# Mutational analysis of a minibinder modelled against a ParM/StbA domain protein

The starting design is a 72-residue helical minibinder that lies with its first and third helices against the C-terminal helical region of its target, a ParM/StbA domain-containing plasmid segregation protein from Pseudomonadota. All structures and binding outcomes described here come from computational prediction, not from measurement.

Target sequence: MGATEAILADFSLTTSGAISLRSGKEERGRFGVLDLGSSSWRLSLVADGETSNEVLFRTVDIPVKMAVERRACDLIEERLGVPVSGIAETFNSQVVYSKRKKLDVTMLISNAWRETWANFGPRIVDEISQFGATTMYAAGGNATLLKEVQPSLKDIDFKIAKQCEISIVRGLLKSARRWGEQA

Starting binder sequence: HHGDDVDEMLAANRAAVEEVMREFGVVDVDGMSLEEMKEELERLAEEYPDRAQFFRLLIEVVQIMIRIERRQ

Here is the predicted structure of the unmutated complex.
């Protein structure tokens, strides 16, 4: 819940915490908030009622860390013939070693993320559609994946946060600044 | 006490900060004071230098929350 409100605050508030008047076409009613993080993906389905107290109807959490790590290991082993002994270290360094040779695996890790979206993304889209929403606010370090899959998302208007990996914290800061002026 | 809007903001921001701290392995965040949360976030900024901007912004959030609490 807190992360969902932070993402919304990042989209709806200015840097100083004032309400932004630059929102484009607004669809009152139902929308989604998508946090595409590195460990889990969270979809929050939100109905913006007349009272504005109805913020959240449902969340769907998808723990993606194990799936993406397994797939990255598989790709590295298939393409380079190198077993991965430390996957967390490999994700941090973007390299593996084979017989003292340093091998760059950035693209294989990126491919693992694309395949993870292919596996779980349709479920996210189905959940949004079944909820009756056509707008999605997206943040998290992996939100840039949405730019690559845009054609398959024809009926969903995705709004991706700038510097999407810090959107949550930026939203928290904007919210804190807004209320700091009212006290 | 000030209005319910300030209390709601503090609770929502605290919950969001707690969630981030749990993602980075911090335990027992529910019982921390805001000052304790700030100290732990400073430790996390040192532990994860690739995320230093992220934690610095989050520390600023907690600092503002402390100031708001002191006014109440």
């Amino acid at each position: 819940m807190g992360a969902t409100e932070a993402i919304l605050a990042d989209f709806s508030l200015t840097t100083s915490g004032a309400i932004s008047l630059r929102s484009g076409k607004e669809e009152r009613g139902r929308f989604g908030v998508l946090d595409l993080g590195s460990s889990s993906w969270r979809l929050s389905l939100v109905a913006d009622g007349e009272t504005s107290n109805e913020v959240l109807f449902r969340t769907v959490d998808i723990p993606v860390k194990m799936a993406v790590e397994r797939r990255a290991c598989d790709l590295i082993e298939e393409r380079l013939g190198v077993p991965v002994s430390g996957i967390a270290e490999t994700f941090n360094s973007q390299v593996v070693y084979s017989k003292r040779k340093k091998l760059d695996v950035t693209m294989l890790i990126s491919n693992a993320w694309r395949e993870t979206w292919a596996n779980f993304g349709p479920r996210i889209v189905d959940e949004i559609s079944q909820f009756g929403a056509t707008t999605m606010y997206a943040a998290g370090g992996n939100a840039t994946l949405l730019k690559e899959v845009q054609p398959s998302l024809k009926d969903i208007d995705f709004k991706i946060a700038k510097q999407c990996e810090i959107s949550i914290v930026r939203g928290l800061l904007k919210s804190a600044r807004r209320w700091g002026e009212q006290a | 006490h000030h209005g319910d809007d300030v209390d709601e903001m503090l609770a929502a921001n605290r919950a969001a900060v707690e969630e981030v701290m749990r993602e980075f392995g911090v335990v027992d965040v529910d019982g921390m004071s805001l000052e304790e949360m700030k100290e732990e976030l400073e430790r996390l900024a040192e532990e994860y230098p690739d995320r230093a901007q992220f934690f610095r912004l989050l520390i600023e959030v907690v600092q503002i929350m402390i100031r708001i609490e002191r006014r109440q």

From binder helix 1, Asp5, Val6 and Met9 gather around target Trp179, while Ala16 meets target Leu172. From helix 3, Phe54, Leu57 and Leu58 cover target Val169, Val61 rests against Leu172 and Leu173, Ile64 against Ala176 and Arg177, and Ile68 against Trp179 and Gly180. Binder Glu60 touches target Leu173 and forms a salt bridge with Arg177, and binder Arg71 hydrogen-bonds to the backbone of target Gly180.

Each step mutates the parent sequence, meaning the best design so far, and is judged against it. Mutated residues always belong to the binder.

## 1. Met9 to Phe

With Met9 in helix 1 changed to Phe, the design is predicted to bind better. Methionine touches target Trp179, whereas phenylalanine reaches both Trp179 and Ala176. A rigid aromatic ring plausibly covers the nonpolar surface between the small alanine and the indole more fully than a flexible chain does. Elsewhere, binder His1 comes against target Trp179, Leu57 reaches target Leu173, and Gln53 hydrogen-bonds to target Gln163. Phe9 is carried forward.

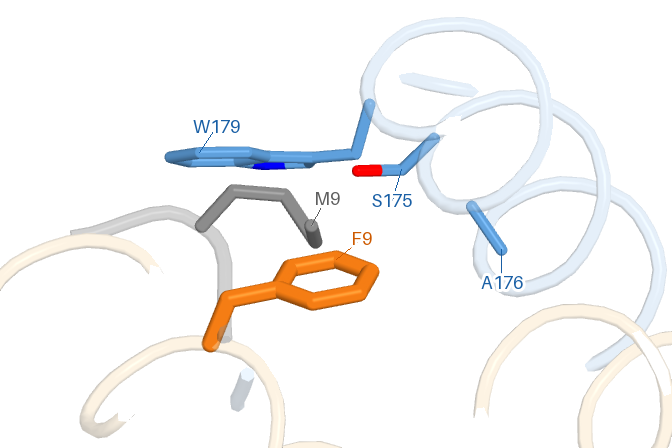
Met9 to Phe beside target Ser175, Ala176 and Trp179, with the old side chain in gray, the new one in orange and target residues in blue. Each close-up shows one of several predicted models, with close polar atoms joined by dashes; the text goes by what most predictions agree on, which may be fewer bonds.

## 2. Ala12 to Val and Ile64 to Leu

Mutating Ala12 to Val and Ile64 to Leu gives a design that is far inferior by the score. In the parent sequence, Ala12 in helix 1 shares a backbone hydrogen bond with target Met1, and Ile64 in helix 3 lies against target Ala176 and Arg177. The mutant cannot be placed reliably on the target, leaving no new contacts to examine. Valine adds a branch close to the backbone and leucine moves one outward, so either might spoil a close fit. Neither mutation is kept.

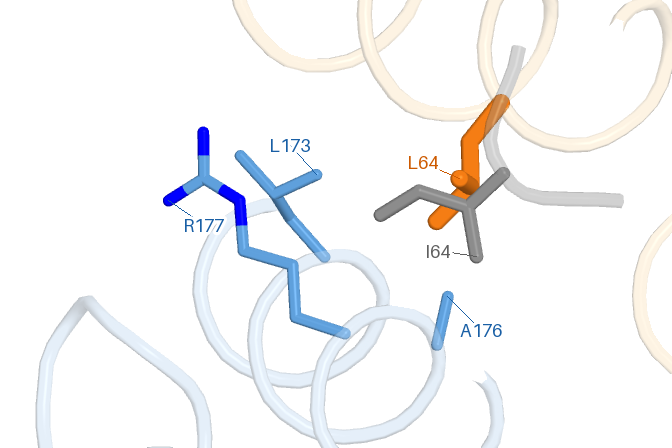
Ile64 to Leu, with target Leu173, Ala176 and Arg177.

## 3. His1 to Asn and Glu60 to Arg

The combination of His1 to Asn and Glu60 to Arg is expected to be a much weaker binder. Beforehand, the N-terminal His1 touches target Trp179, and Glu60 in helix 3 pairs with target Arg177 beside Leu173. Afterwards, the prediction finds no convincing arrangement of the two chains. Putting a positive charge opposite Arg177 is a likely cause, although the two mutations are not separated here. Both are discarded.

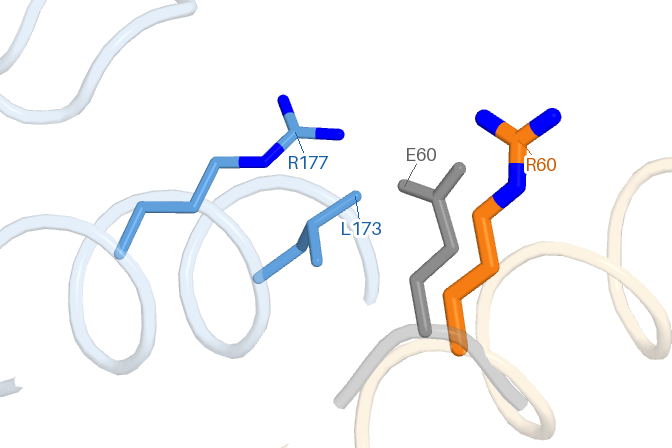
Glu60 to Arg, with target Leu173 and Arg177.

## 4. Phe54 to Gln

Replacing Phe54 in helix 3 with Gln yields a design that is superior by the score. Phenylalanine contacts target Ile166 and Val169, while glutamine retains only Val169, so the contacts do not account for the gain. One possibility is that this end of the interface, near target Glu165, suits a slimmer polar side chain better than a large ring. Gln54 joins Phe9 in the parent sequence.

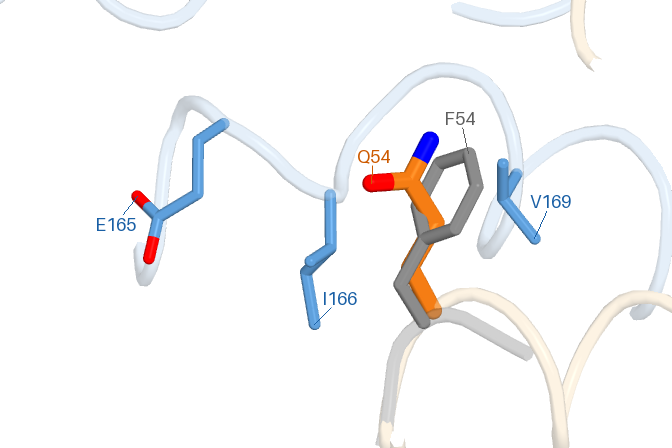
Phe54 to Gln, with target Glu165, Ile166 and Val169.

## 5. Glu40 to Arg and Tyr48 to Asp

Changing Glu40 to Arg and Tyr48 to Asp produces what is expected to be a stronger binder. Position 40 is in helix 2 and position 48 in a loop, and neither has a persistent contact with the target before or after. At the interface, binder His1 gains a hydrogen bond to the backbone of target Trp179, and Gln54 shifts from target Val169 to Ile166. The benefit is presumably indirect, perhaps through the binder's own fold or surface charge, and cannot be assigned to one mutation. Both are carried forward.

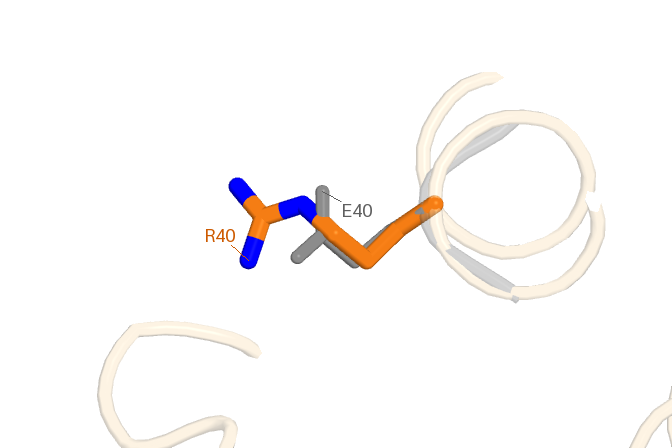
Glu40 to Arg, with no target residue near enough to be drawn.

## 6. Ala16 to Lys

When Ala16 in helix 1 becomes Lys, the design is predicted to bind worse. Lysine keeps alanine's contact with target Leu172 and adds a salt bridge to target Glu5. However, the hydrogen bonds from binder His1 to target Trp179 and from binder Ala12 to target Met1 disappear. Accommodating a charged group beside a nonpolar patch may cost more than the salt bridge returns. Ala16 stays.

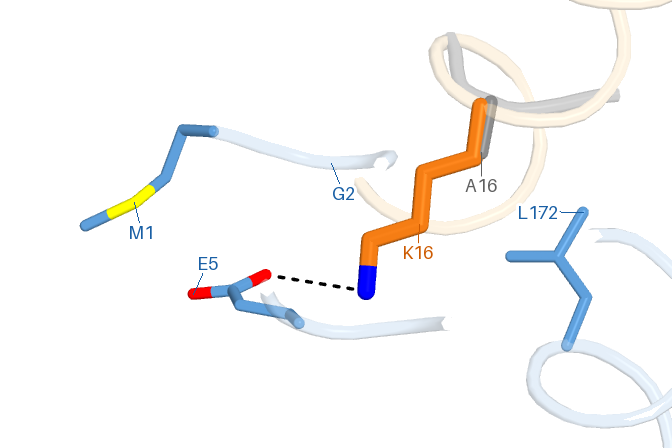
Ala16 to Lys, with target Met1, Gly2, Glu5 and Leu172.

## 7. Glu60 to Leu

The single mutation Glu60 to Leu is far inferior by the score. Glutamate lies against target Leu173 and bridges to Arg177, but with leucine the complex has no dependable modelled geometry. Although leucine might seem a natural neighbour for Leu173, it offers nothing to the arginine's charge. This suggests that an acidic group matters here, in keeping with step 3. Glu60 is retained.

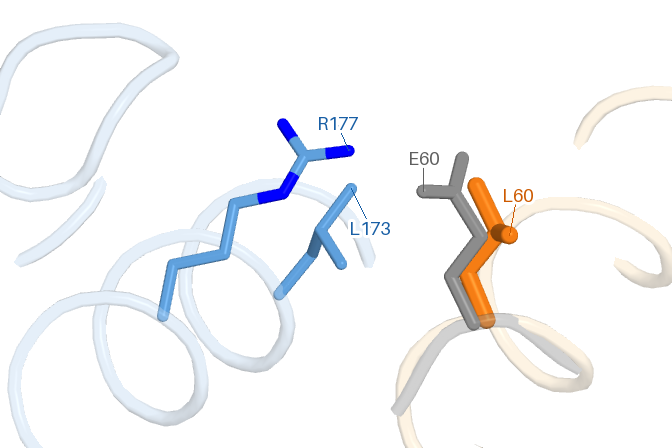
Glu60 to Leu, with target Leu173 and Arg177.

## 8. His1 to Ser

Substituting Ser for His1 leaves predicted binding about the same. Histidine touches target Trp179 and Gln182 and hydrogen-bonds to the Trp179 backbone, whereas serine makes no lasting contact. These interactions therefore appear dispensable, as is common at a mobile chain end. The parent sequence is unchanged.

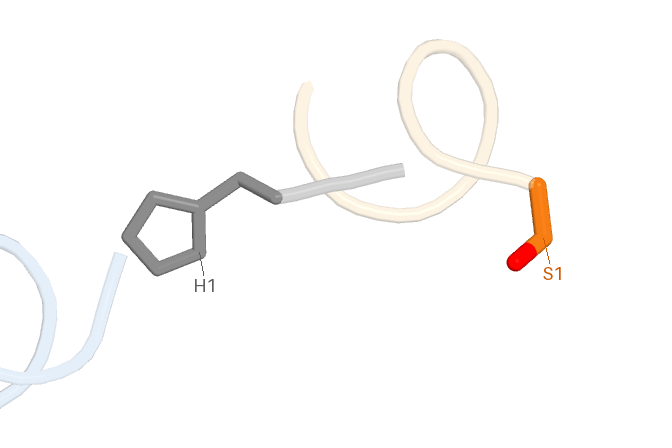
His1 to Ser, with the old binder overlaid on the new pose and no target residue close enough to be drawn.

## 9. Asp5 to Arg and Arg71 to Lys

The design carrying Asp5 to Arg and Arg71 to Lys is comparable by the score. Position 5 in helix 1 only grazes target Trp179 with either charge. Arg71, at the end of helix 3, no longer holds its starting contacts in the parent sequence, and lysine establishes none. Binder His1 lets go of target Trp179 and Gln182, again at no evident cost. Neither mutation is adopted.

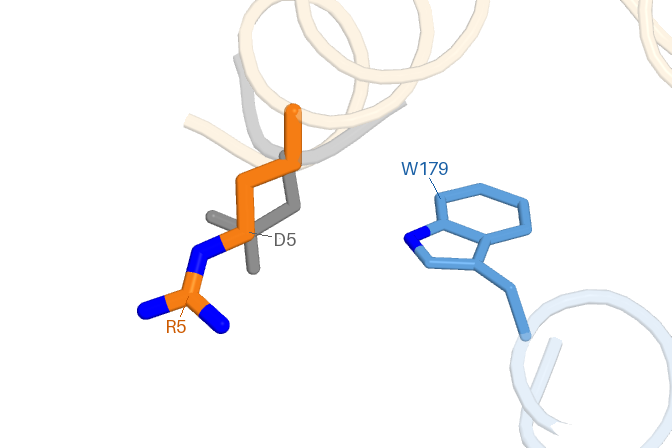
Asp5 to Arg, with target Trp179.

## 10. Ala12 to Gly and Ala16 to Leu

Ala12 to Gly together with Ala16 to Leu is predicted to bind about as well as the parent sequence. Gly12 loses the backbone hydrogen bond to target Met1 and only brushes that residue. Leu16 extends beyond target Leu172 to Met1, Gly2, Ala3 and Ile168. In addition, binder Asn13 reaches target Leu172 and binder Arg51 hydrogen-bonds to target Asn92.

Position 16 evidently has room for a larger nonpolar residue, at least alongside Gly12. Its broader contact may be offset by glycine's poor helix propensity, but the pair cannot be disentangled. Both alanines remain.

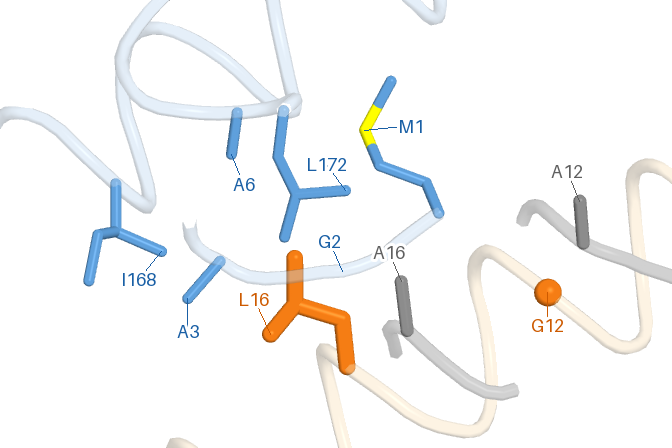
Ala16 to Leu and Ala12 to Gly, with target Met1, Gly2, Ala3, Ala6, Ile168 and Leu172.

## 11. Asp5 to Ser and Arg71 to His

Mutating Asp5 to Ser and Arg71 to His makes no appreciable difference to predicted binding. Serine skims target Trp179 as aspartate does, His71 does not engage the target, and binder His1 again loses its contacts. The charges at these peripheral positions seem to matter little. The pair is not kept.

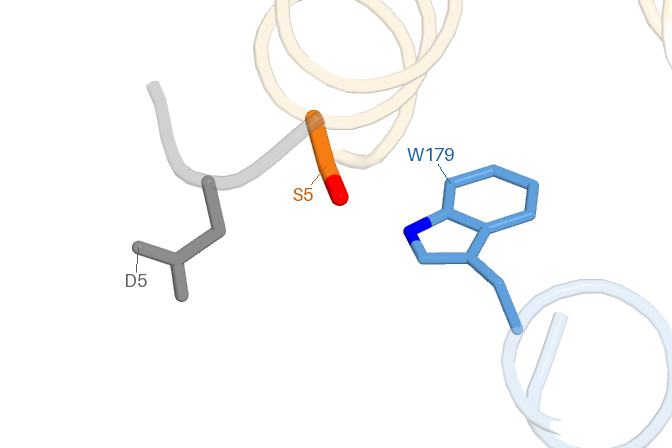
Asp5 to Ser, with target Trp179.

## 12. His1 to Asp and Phe9 to Tyr

With His1 changed to Asp and Phe9 to Tyr, the design is expected to be a weaker binder. Asp1 gives up the histidine's hold on target Trp179 and Gln182, and Tyr9 keeps Trp179 but loses Ala176. Binder Val6 also parts from target Trp179 and Leu57 from target Arg170, while Ala12 gains contact with target Met1.

Since Ser1 is tolerated, the tyrosine hydroxyl may be the problem, shifting the ring off its nonpolar seat. An effect of the new charge at position 1 cannot be excluded. Both mutations are dropped.

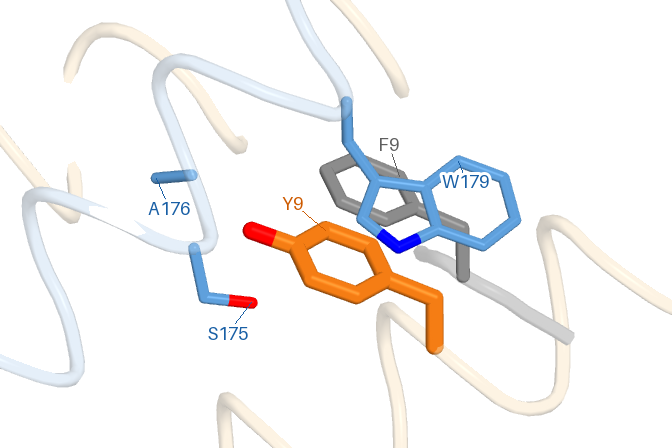
Phe9 to Tyr, with target Ser175, Ala176 and Trp179.

## 13. Glu23 to Asp and Arg67 to Glu

Glu23 to Asp combined with Arg67 to Glu is on a par with the parent sequence by the score. Either acid at position 23 in helix 1 makes only marginal contact with target Ser39. Position 67 in helix 3 has no consistent target partner with either charge, which probably explains why its reversal is tolerated. Neither mutation is carried forward.

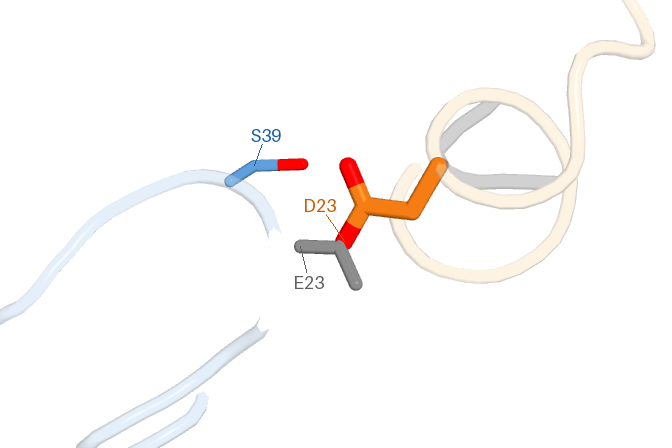
Glu23 to Asp, with target Ser39.

## 14. Asp5 to Leu

The Asp5 to Leu mutant is expected to be neither a stronger nor a weaker binder. Leucine could in principle cover part of target Trp179, but it makes the same glancing contact as aspartate, and binder His1 again detaches. Position 5 seems too peripheral for added hydrophobicity to help. Asp5 stays.

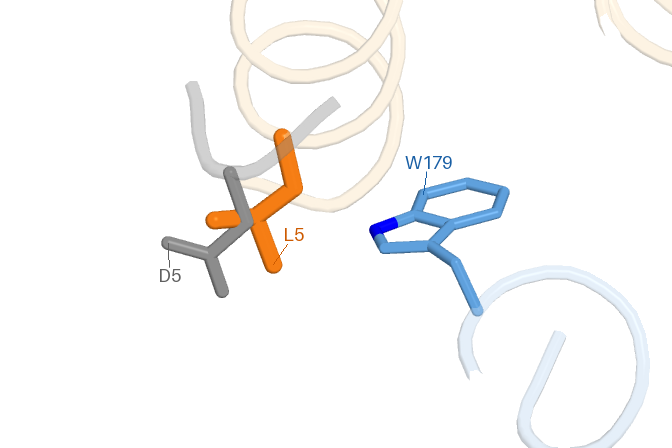
Asp5 to Leu, with target Trp179.

## 15. Gln53 to Arg

Exchanging Gln53 in helix 3 for Arg has little effect on predicted binding. Both residues hydrogen-bond to target Gln163 and lie against Ile166. Each has an aliphatic stem and a hydrogen-bond donor at its tip, which may be all this site uses. Gln53 is retained.

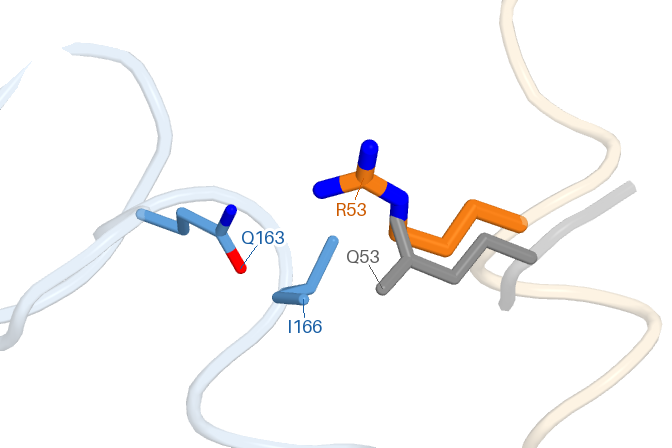
Gln53 to Arg, with target Gln163 and Ile166.

## 16. Gln54 to Glu

Gln54 to Glu gives a design that is essentially equivalent by the score. Glutamate keeps glutamine's contact with target Ile166 and also touches Val169. The two side chains are nearly identical in shape, and the added charge brings no apparent penalty despite the nearby target Glu165. The parent sequence keeps Gln54.

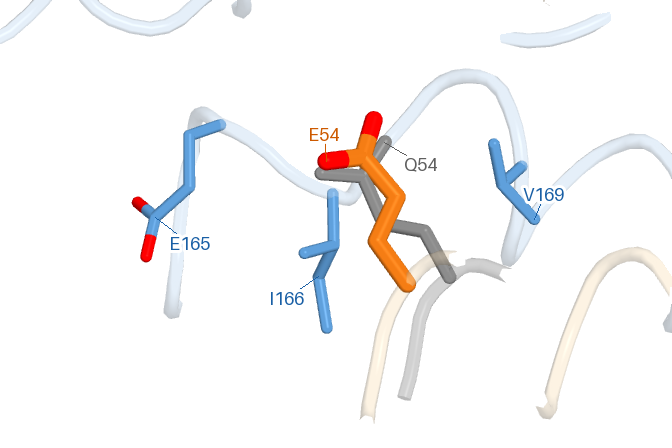
Gln54 to Glu, with target Glu165, Ile166 and Val169.

## 17. Leu58 to Trp

After Leu58 in helix 3 is changed to Trp, the design is predicted to bind much worse. Leucine contacts target Val169, and tryptophan reaches both Val169 and Leu172. Binder Leu57 gains target Ile166, and Arg51 hydrogen-bonds to target Asn92. Against this, binder Ala16 loses target Leu172, and the hydrogen bonds from Ala12 to target Met1 and from His1 to target Trp179 break. The bulky indole may wedge helix 1 away from the target. Leu58 stays.

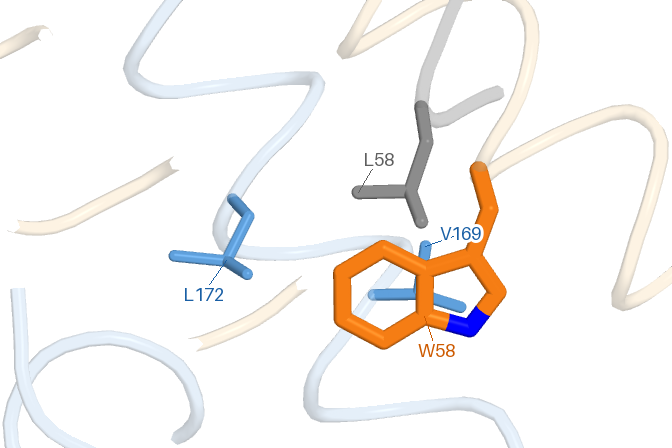
Leu58 to Trp, with target Val169 and Leu172.

## 18. Ala12 to Ser and Glu60 to Asp

The pairing of Ala12 to Ser and Glu60 to Asp is predicted to bind much as the parent sequence does. Ser12, like alanine, hydrogen-bonds to the backbone of target Met1. The shorter Asp60 still touches target Leu173 but no longer forms the salt bridge with Arg177. Read alongside steps 3 and 7, this suggests that negative charge near the arginine matters more than a direct bridge, unless Ser12 masks a loss. Neither mutation is adopted.

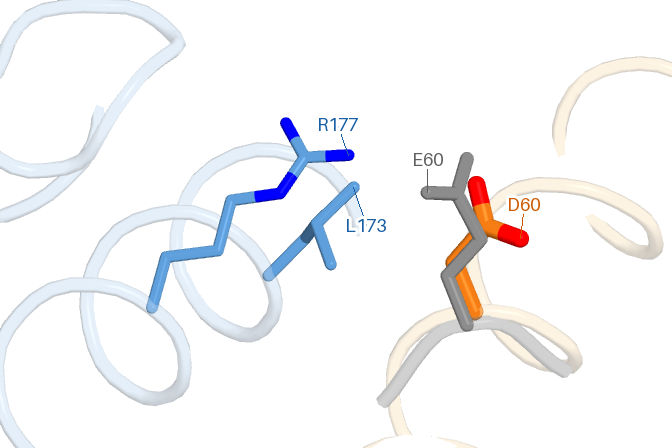
Glu60 to Asp, with target Leu173 and Arg177.

## The resulting design

The best design overall is the one from step 5, carrying Met9 to Phe, Glu40 to Arg, Tyr48 to Asp and Phe54 to Gln. It is far superior to the starting design by the score, and its interface is predicted with confidence.

Final binder sequence: HHGDDVDEFLAANRAAVEEVMREFGVVDVDGMSLEEMKERLERLAEEDPDRAQQFRLLIEVVQIMIRIERRQ

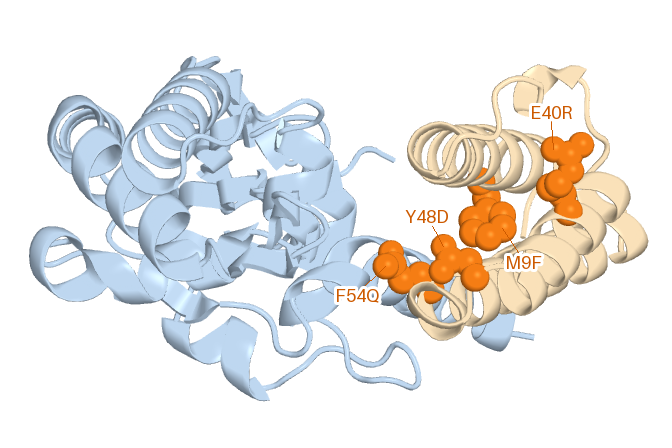
The whole final complex, with the target in pale blue, the binder in pale orange and the side chains that differ from the starting design as orange spheres.

## What the predictions favor against this target

The predictions favor nonpolar coverage of the target helix from Val169 to Trp179. Binder Val20, Leu57 and Leu58 surround Val169, Ala16 and Val61 meet Leu172, Val61 and Ile64 cover Leu173 and Ala176, and Val6, Phe9 and Ile68 flank Trp179. Several of these are never varied, so their roles are inferred from contacts alone.

Position 9 does best with phenylalanine, spanning target Ala176 and Trp179. Position 60 calls for an acidic residue facing target Arg177. Near target Gln163 and Ile166, long polar side chains suit positions 53 and 54. Small residues are tolerated at position 12, and nonpolar ones at position 16. Positions 5, 23, 67 and 71 accept the alternatives tried, as position 1 accepts serine, while the gain from Arg40 with Asp48 shows that residues away from the interface can also count.

The predictions disfavor a nonpolar or basic residue at position 60, lysine at 16 and tryptophan at 58. Val12 with Leu64, and Asp1 with Tyr9, are unfavorable as pairs. An added contact or salt bridge is no assurance of better predicted binding, particularly when it appears to unsettle helix 1.